# Redesigning a minibinder against TsaE

TsaE helps make threonylcarbamoyladenosine, a tRNA modification. The target here was TsaE from a Dehalococcoidia bacterium, possibly just one domain of the protein.

Target sequence: MTHTRVEFISRSPEDTQTFGKRMGQMAKANDIFLLTGPLGAGKTCLTQGIVWGLGCHEYARSPTFIIATIYQGRLPIYHLDLFRIESSLELLDIGVEEYLEGEGVCIIEWADRTNDLFPLDSIKINLEHTRNRTHRKITIIAPDTSSGNLLRDLVSGF

Starting binder, 64 residues: MKINGNYVEFYFPTLDADGDPTLIRFIGPADHVEEFAAEFREIAEEAMKGFTPEQREEAKRLLQ

The two are predicted to dock like this:
Amino acid sequence: MTHTRVEFISRSPEDTQTFGKRMGQMAKANDIFLLTGPLGAGKTCLTQGIVWGLGCHEYARSPTFIIATIYQGRLPIYHLDLFRIESSLELLDIGVEEYLEGEGVCIIEWADRTNDLFPLDSIKINLEHTRNRTHRKITIIAPDTSSGNLLRDLVSGF
Amino acid sequence: MKINGNYVEFYFPTLDADGDPTLIRFIGPADHVEEFAAEFREIAEEAMKGFTPEQREEAKRLLQ
Repeated sequence: MTHTRVEFISRSPEDTQTFGKRMGQMAKANDIFLLTGPLGAGKTCLTQGIVWGLGCHEYARSPTFIIATIYQGRLPIYHLDLFRIESSLELLDIGVEEYLEGEGVCIIEWADRTNDLFPLDSIKINLEHTRNRTHRKITIIAPDTSSGNLLRDLVSGF
Repeated sequence: MKINGNYVEFYFPTLDADGDPTLIRFIGPADHVEEFAAEFREIAEEAMKGFTPEQREEAKRLLQ
């Protein structure tokens, strides 16, 4: 399987949220978004955008220490934050397989904290700081399918 | 609230895009349950301030 790679610069948290909203509007059942990047790089902003794009606009702030948050938009939304996770066994304990194999959308922050439990056809998104403190470099790697073509069209508007 | 081994689940209402109440489920470590309870109460109160009486009634039904 080949992959499509796209890159763009987000100029603000609002840009990141807007891009996330477009991704959520396009998201399909069984889509898995794997978010990586350092603390403060915008993973949560992107996640919020995706959740908004799936139609869940008025959600409450997450409590601290939360590992998983399950929402209902136009599809079930499984948001995992793996910052505190030390092993893949902990993910199995909370039932991550149900989320990965379900008919919803998975959004996984800190996805590189565990060994490869995630499918190879997952959509990988890396966020990096730039010299400009409000800008972020966003790199997306997705399977070279109709989803990959849509990602190219989606970033062209930025 | 449910406790499942090392983890605890919380449910509270929110509104979907159509304005209909739905539930959010949070999962976190059981050894921080007191911290969850305090934050959860604040989040639930804030979320429900914007509900109409009809929305509150439906949210209560979902939580049963």

The site centered on a target strand, I67 to Q72, preceded by a loop carrying P63, F65 and I66. E58 lay in a nearby loop, and D93 and I94 in a helix. The starting binder paired its third strand with the target strand and laid its first helix over the P63 loop.

Every structure and outcome here was computed, and no affinity was measured. Each mutant was built on, and compared with, the best design up to that point, called the working design.

## F36W and E39V

In the binder's first helix, F36 rested on target F65 and I66, while E39 touched target P63 and hydrogen-bonded to T64. Changing them to tryptophan and valine was a predicted loss. The mutant could not be placed reliably on the target, so crowding by the larger ring and loss of glutamate's hydrogen bonds both remained possible causes.

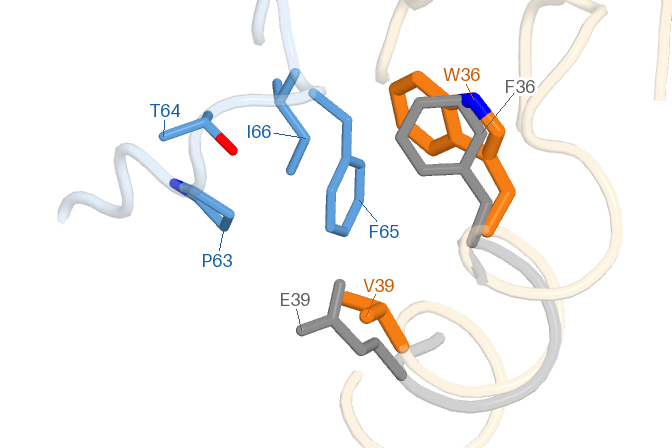
F36W and E39V beside target P63, T64, F65 and I66, with old side chains in gray, new ones in orange and target residues in blue. Here and below, any dashes link polar atoms that lie close in one sampled model; the text counts only contacts that most of the models share.

## T22V

T22, on the binder's third strand, only grazed target Q72. Valine keeps the shape but trades a hydroxyl for a methyl. Computed binding went down, and the binder's placement became uncertain. So faint an original contact does not explain the drop.

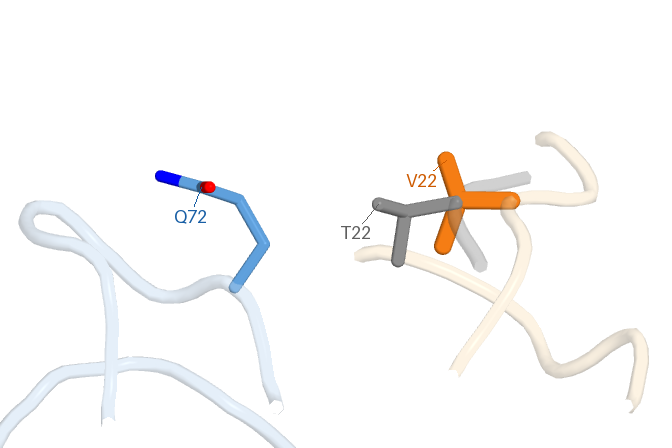
T22V near target Q72.

## A17Y

Binder A17 sat in a loop, just within reach of target G55 and H57. Tyrosine here was expected to hurt. No dependable complex emerged; the loop may have had little room for a large ring.

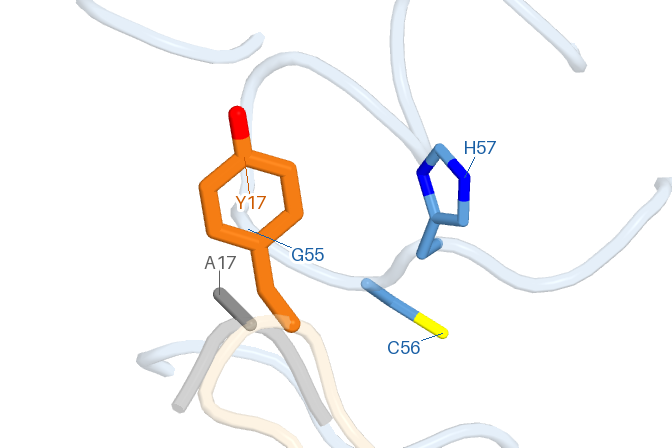
A17Y near target G55, C56 and H57.

## L15I, R25P and E35T

Binder L15 brushed target E58, R25 paired its backbone with target I70, and E35 leaned on target F65. Together, the substitutions brought a large predicted loss and no trustworthy binding geometry. R25P is the natural suspect, since proline lacks the backbone NH used in strand pairing, but it was not tested alone.

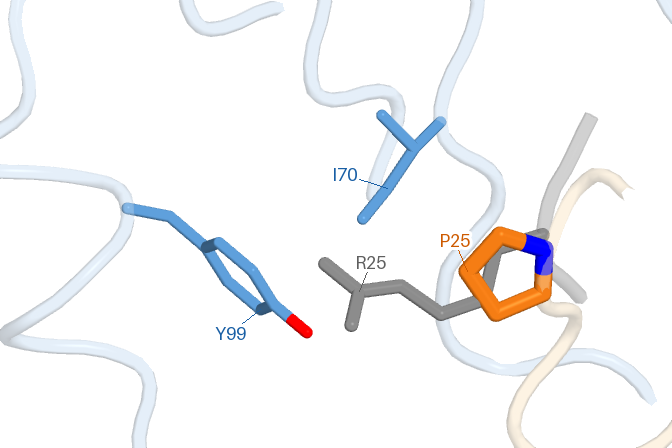
R25P with target I70 and Y99.

## A17K

This mutant put lysine in place of the binder alanine that skimmed target G55 and H57. Computed binding fell, leaving the arrangement of the chains unclear. Taken with tyrosine, this suggested that long or bulky side chains suit the loop poorly.

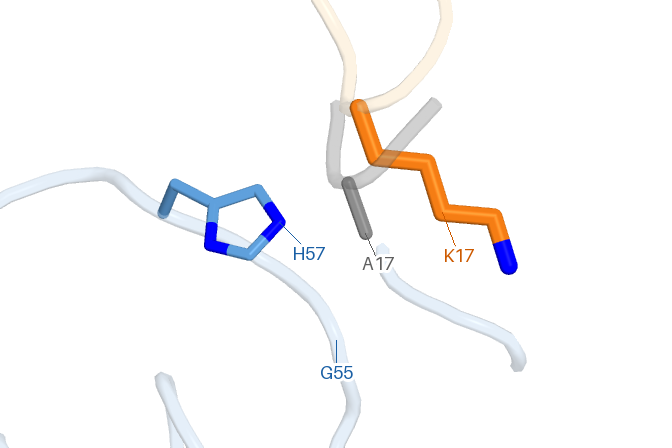
A17K near target G55 and H57.

## T14I and I27L

Binder T14 hydrogen-bonded to the backbone of target E58. Binder I27 paired with the backbone of target I67 and A68 and lay against A68 and I70. The pair of substitutions was expected to hurt, and the modelled complex was unreliable. Isoleucine has no hydroxyl and leucine favors strands less than isoleucine does, so either change could have mattered.

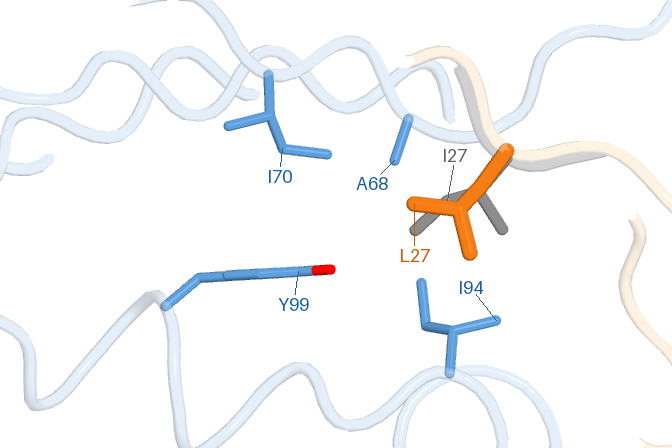
I27L among target A68, I70, I94 and Y99.

## H32Y

H32, in a binder loop, lay against target F65. Swapping in tyrosine lowered computed binding. With no credible model of the complex, the reason stayed open.

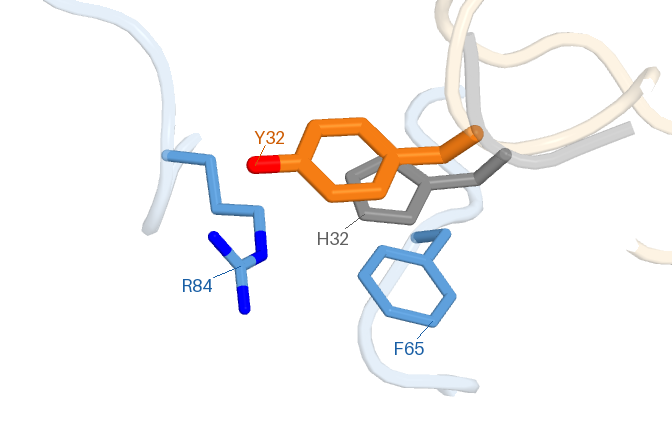
H32Y near target F65 and R84.

## F12V and F26Y

Binder F12, on the second strand, touched target A60. F26, on the third, spread across target S62, P63, I66 and T69. The double substitution gave a predicted gain and became the working design.

V12 made no lasting target contact, while Y26 kept I66 and T69. Binder F40 now reached target P63 and I66, and binder T14 exchanged its backbone hydrogen bond for packing against target E58. The smaller valine may have let the helix settle onto the target loop, though the two substitutions were not separated.

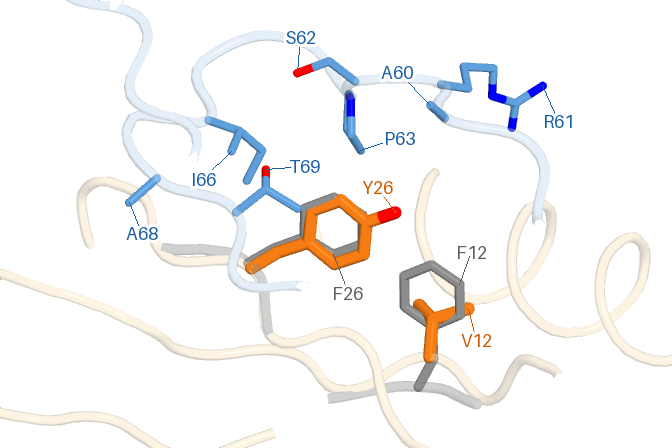
F26Y and F12V with target residues including A60, P63, I66 and T69.

## L15Y and E39L

Binder L15 was at the fringe of target E58, and E39 now rested on target P63. With tyrosine and leucine in their places, computed binding went down. Y15 found no stable partner. L39 still touched P63, but binder F40 and I43 lost it, suggesting that the helix sat less well on the loop.

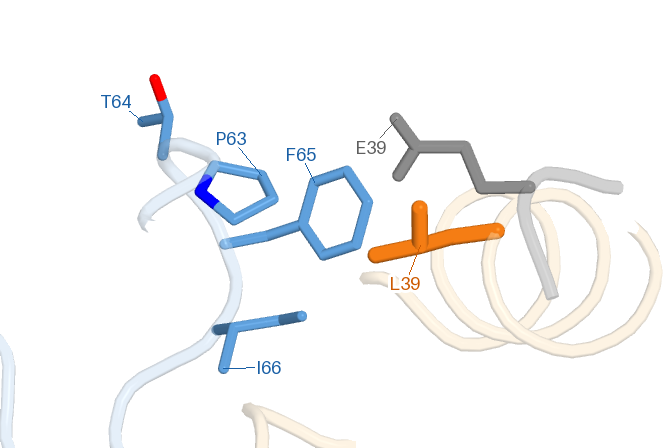
E39L beside target P63, T64, F65 and I66.

## A17P, T22V and A47K

Binder A17 and T22 made glancing contacts with target G55 and Q72, respectively, and A47, in the first helix, had no regular partner. This combination was expected to help, and all three substitutions were carried forward.

K47 formed a salt bridge with target E58, and binder R25 gained a hydrogen bond to target Y99. P17 still only grazed G55, and V22 had no persistent contact. The charge pair is a plausible cause, as is stiffening of the loop by the compact proline. T22V alone had been a predicted loss on the starting design, so it may simply have been carried along.

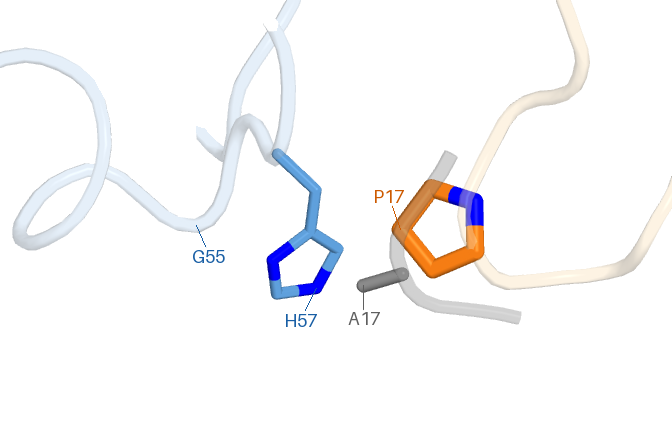
A17P near target G55 and H57.

## Y26S

Binder Y26 covered target P63, I66 and T69 in the working design. Cutting it back to serine sent computed binding sharply down. S26 touched I66 and hydrogen-bonded to T69, but no longer reached P63, and the bond from binder R25 to target Y99 disappeared. A new hydrogen bond apparently could not replace the broad surface of an aromatic ring.

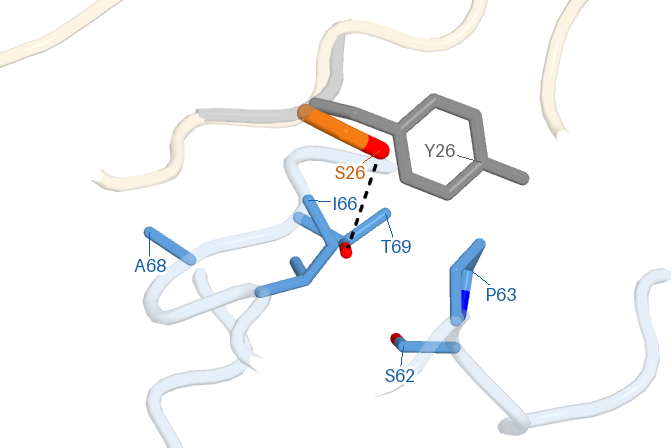
Y26S with target S62, P63, I66, A68 and T69.

## I24D, P29W and I43G

On the binder's third strand, I24 touched target E58, and P29 sat against target F65 and I67. Helical I43 just reached target P63. The triple mutant was a large predicted loss.

It nevertheless made new contacts. D24 hydrogen-bonded to target Q72, W29 extended to target R84 and I85, and salt bridges formed with target R61 and R84. Meanwhile, binder T14 lost target E58 and Y26 lost target P63. Glycine may have weakened the helix, or aspartate may have been unwelcome near the acidic E58. Added contacts alone were a poor guide.

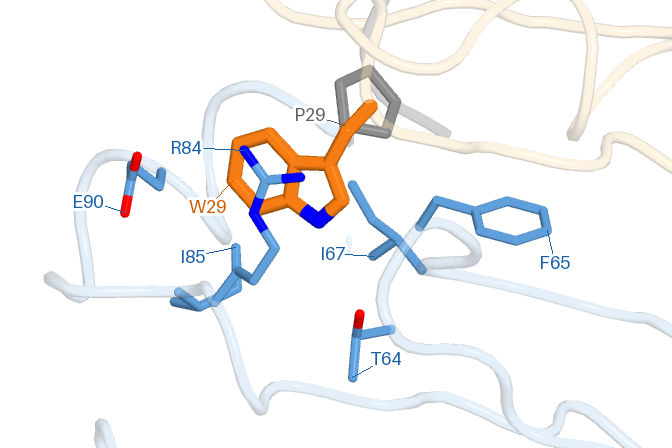
P29W among target residues including F65, I67, R84 and I85.

## F40V

F40, in the binder's first helix, bridged target P63 and I66. Valine was expected to hurt. It held I66 but lost P63, as did binder Y26, and new hydrogen bonds to target E90 and D93 did not compensate. The smaller side chain probably left this hydrophobic patch underfilled.

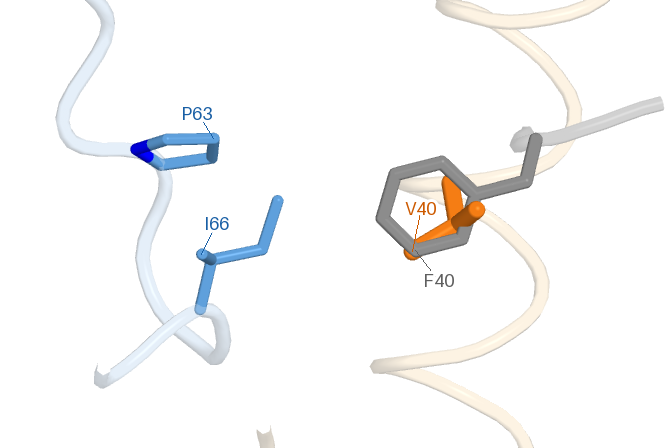
F40V beside target P63 and I66.

## I24T

Binder I24, lying against target E58, became threonine, which is also branched and strand-friendly but smaller and polar. Computed binding went up, and the working design took on T24.

The threonine rested on target Y71, while binder P17 and V22 settled against target G55 and Q72. Hydrogen bonds to target E58 and Y99 were lost, as was binder Y26's contact with target P63. The smaller residue may have let this end of the binder's sheet fit more closely.

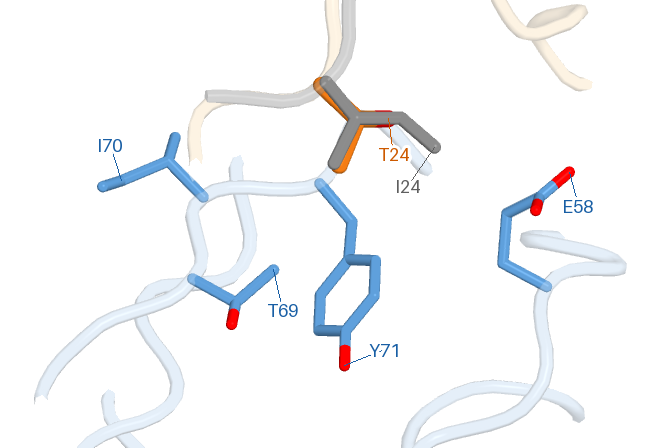
I24T with target E58, T69, I70 and Y71.

## E39Q

Binder E39 lay against target P63. Glutamine, similar in size but uncharged, produced a predicted gain and was kept. Q39 made only light contact with P63, so the contacts do not explain the improvement. Removing a negative charge may have helped, although the mutants carrying neutral valine or leucine here had both fared worse, each alongside another substitution.

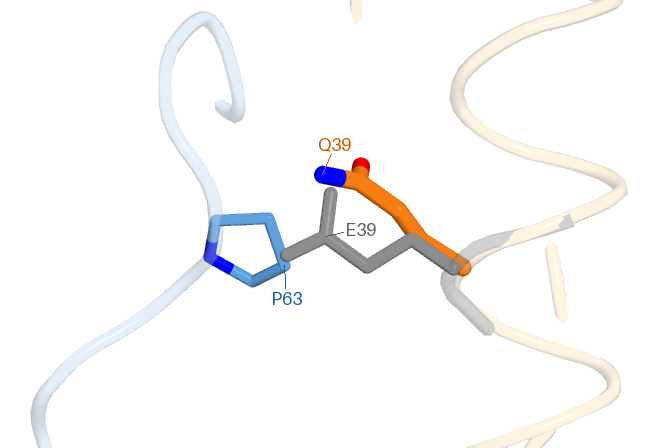
E39Q near target P63.

## F40T

Binder F40, still spanning target P63 and I66, was replaced with threonine. The predicted loss was large. T40 retained only I66, and binder V22 and T24 came away from target Q72 and Y71. As with valine, a short branched side chain probably could not fill the patch, and both residues are also poor helix formers.

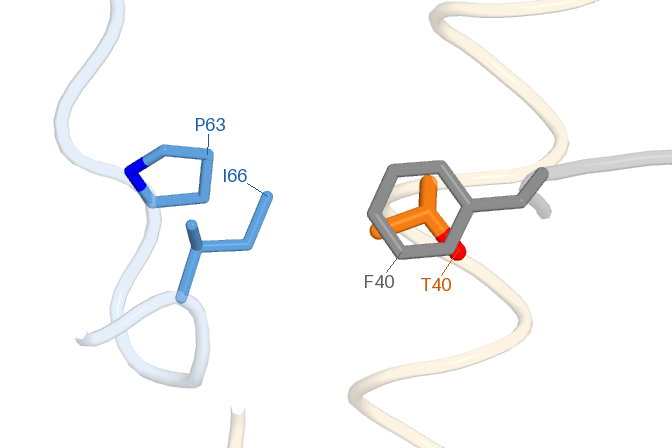
F40T beside target P63 and I66.

## T14L, L15Y and F36H

Binder T14 rested on target E58, L15 had no consistent partner, and F36 covered target F65 and I66. Computed binding dropped steeply for this mutant. L14 touched target H57 and E58, Y15 stayed out of contact, and H36 kept only F65. Binder Y7 lost target I67, and P17 lost target G55 and G73. A more polar ring may suit the hydrophobic loop poorly, but the other substitutions could share the blame.

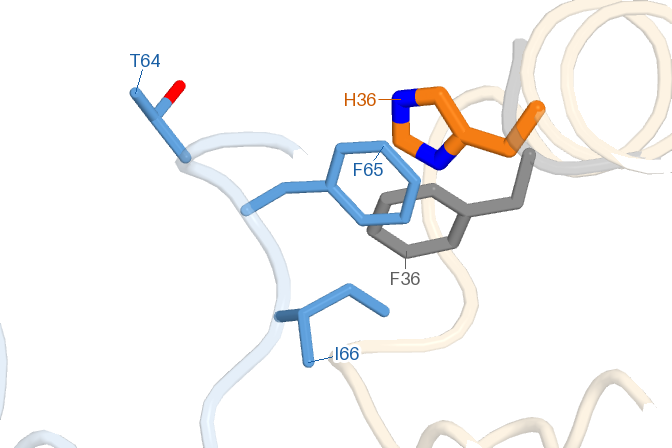
F36H beside target T64, F65 and I66.

## F36V

Here the binder phenylalanine over target F65 and I66 was changed alone, to valine. That was expected to hurt. V36 maintained no contact with the target, probably because it was too short to reach the loop. The mutants carrying tryptophan or histidine here had also lost computed binding, consistent with phenylalanine being a good fit.

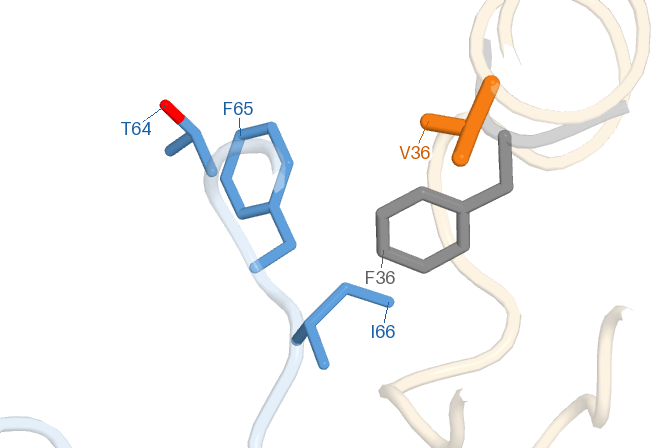
F36V near target T64, F65 and I66.

## Y7W, F40H and I43V

Y7, on the binder's second strand, lay across target I67, D93 and I94. Binder F40 covered target P63 and I66, with I43 at the edge of P63. A large predicted loss followed these substitutions. W7 kept tyrosine's partners and added target E90, but H40 and V43 both lacked stable contacts, and binder P29 lost target I67. Losing F40's packing would fit the earlier results at that position, though this mutant did not isolate it.

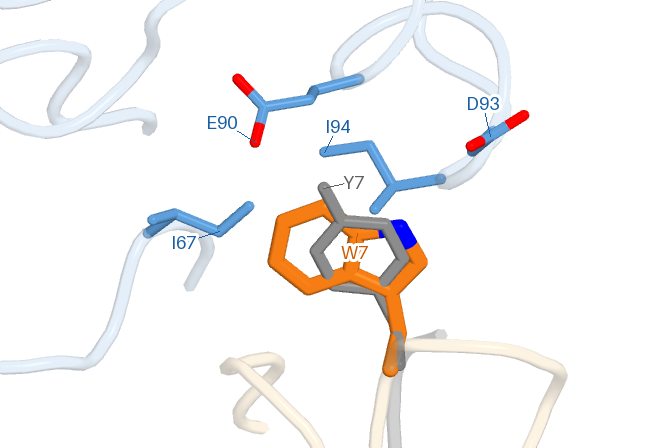
Y7W among target I67, E90, D93 and I94.

## The resulting design

The best design overall was the one reached with E39Q, carrying F12V, A17P, T22V, I24T, F26Y, E39Q and A47K. Its computed binding was far above that of the starting design, and its interface was predicted with confidence.

Final sequence: MKINGNYVEFYVPTLDPDGDPVLTRYIGPADHVEEFAAQFREIAEEKMKGFTPEQREEAKRLLQ

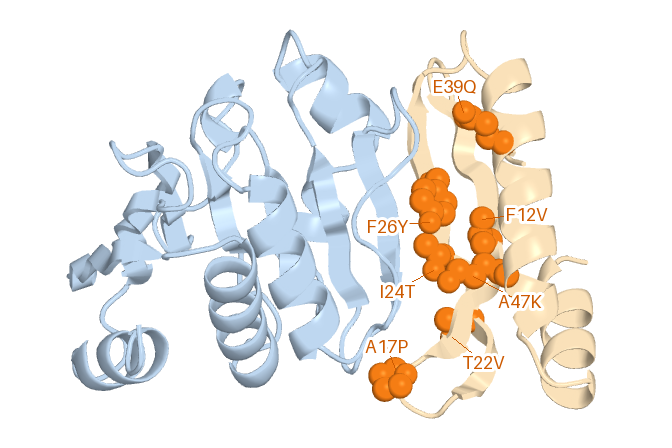
The final complex, with the target in pale blue, the binder in pale orange and the side chains that differ from the start as orange spheres.

## What TsaE wants from a binder

The predictions favored a paired strand backed by aromatic packing. Binder R25 and I27 supplied backbone hydrogen bonds to target I67, A68 and I70, while Y26, F36 and F40 covered target P63, F65, I66 and T69. Single substitutions gave the clearest support for keeping these three rings. Binder Y7, P29 and H32 completed the surface over target F65, I67, D93 and I94.

Around that core, the models preferred a small, polar threonine at binder position 24, against target Y71, and glutamine over glutamate at 39. Lysine at 47, opposite target E58, and proline at 17 were also favored, though only as part of a combination.

The predictions argued against small side chains at binder positions 26, 36 and 40, long or bulky ones at 17, and tyrosine at 32. Proline at 25, within the paired strand, is probably best avoided too. Extra hydrogen bonds elsewhere did not restore computed binding once the aromatic core was pared back.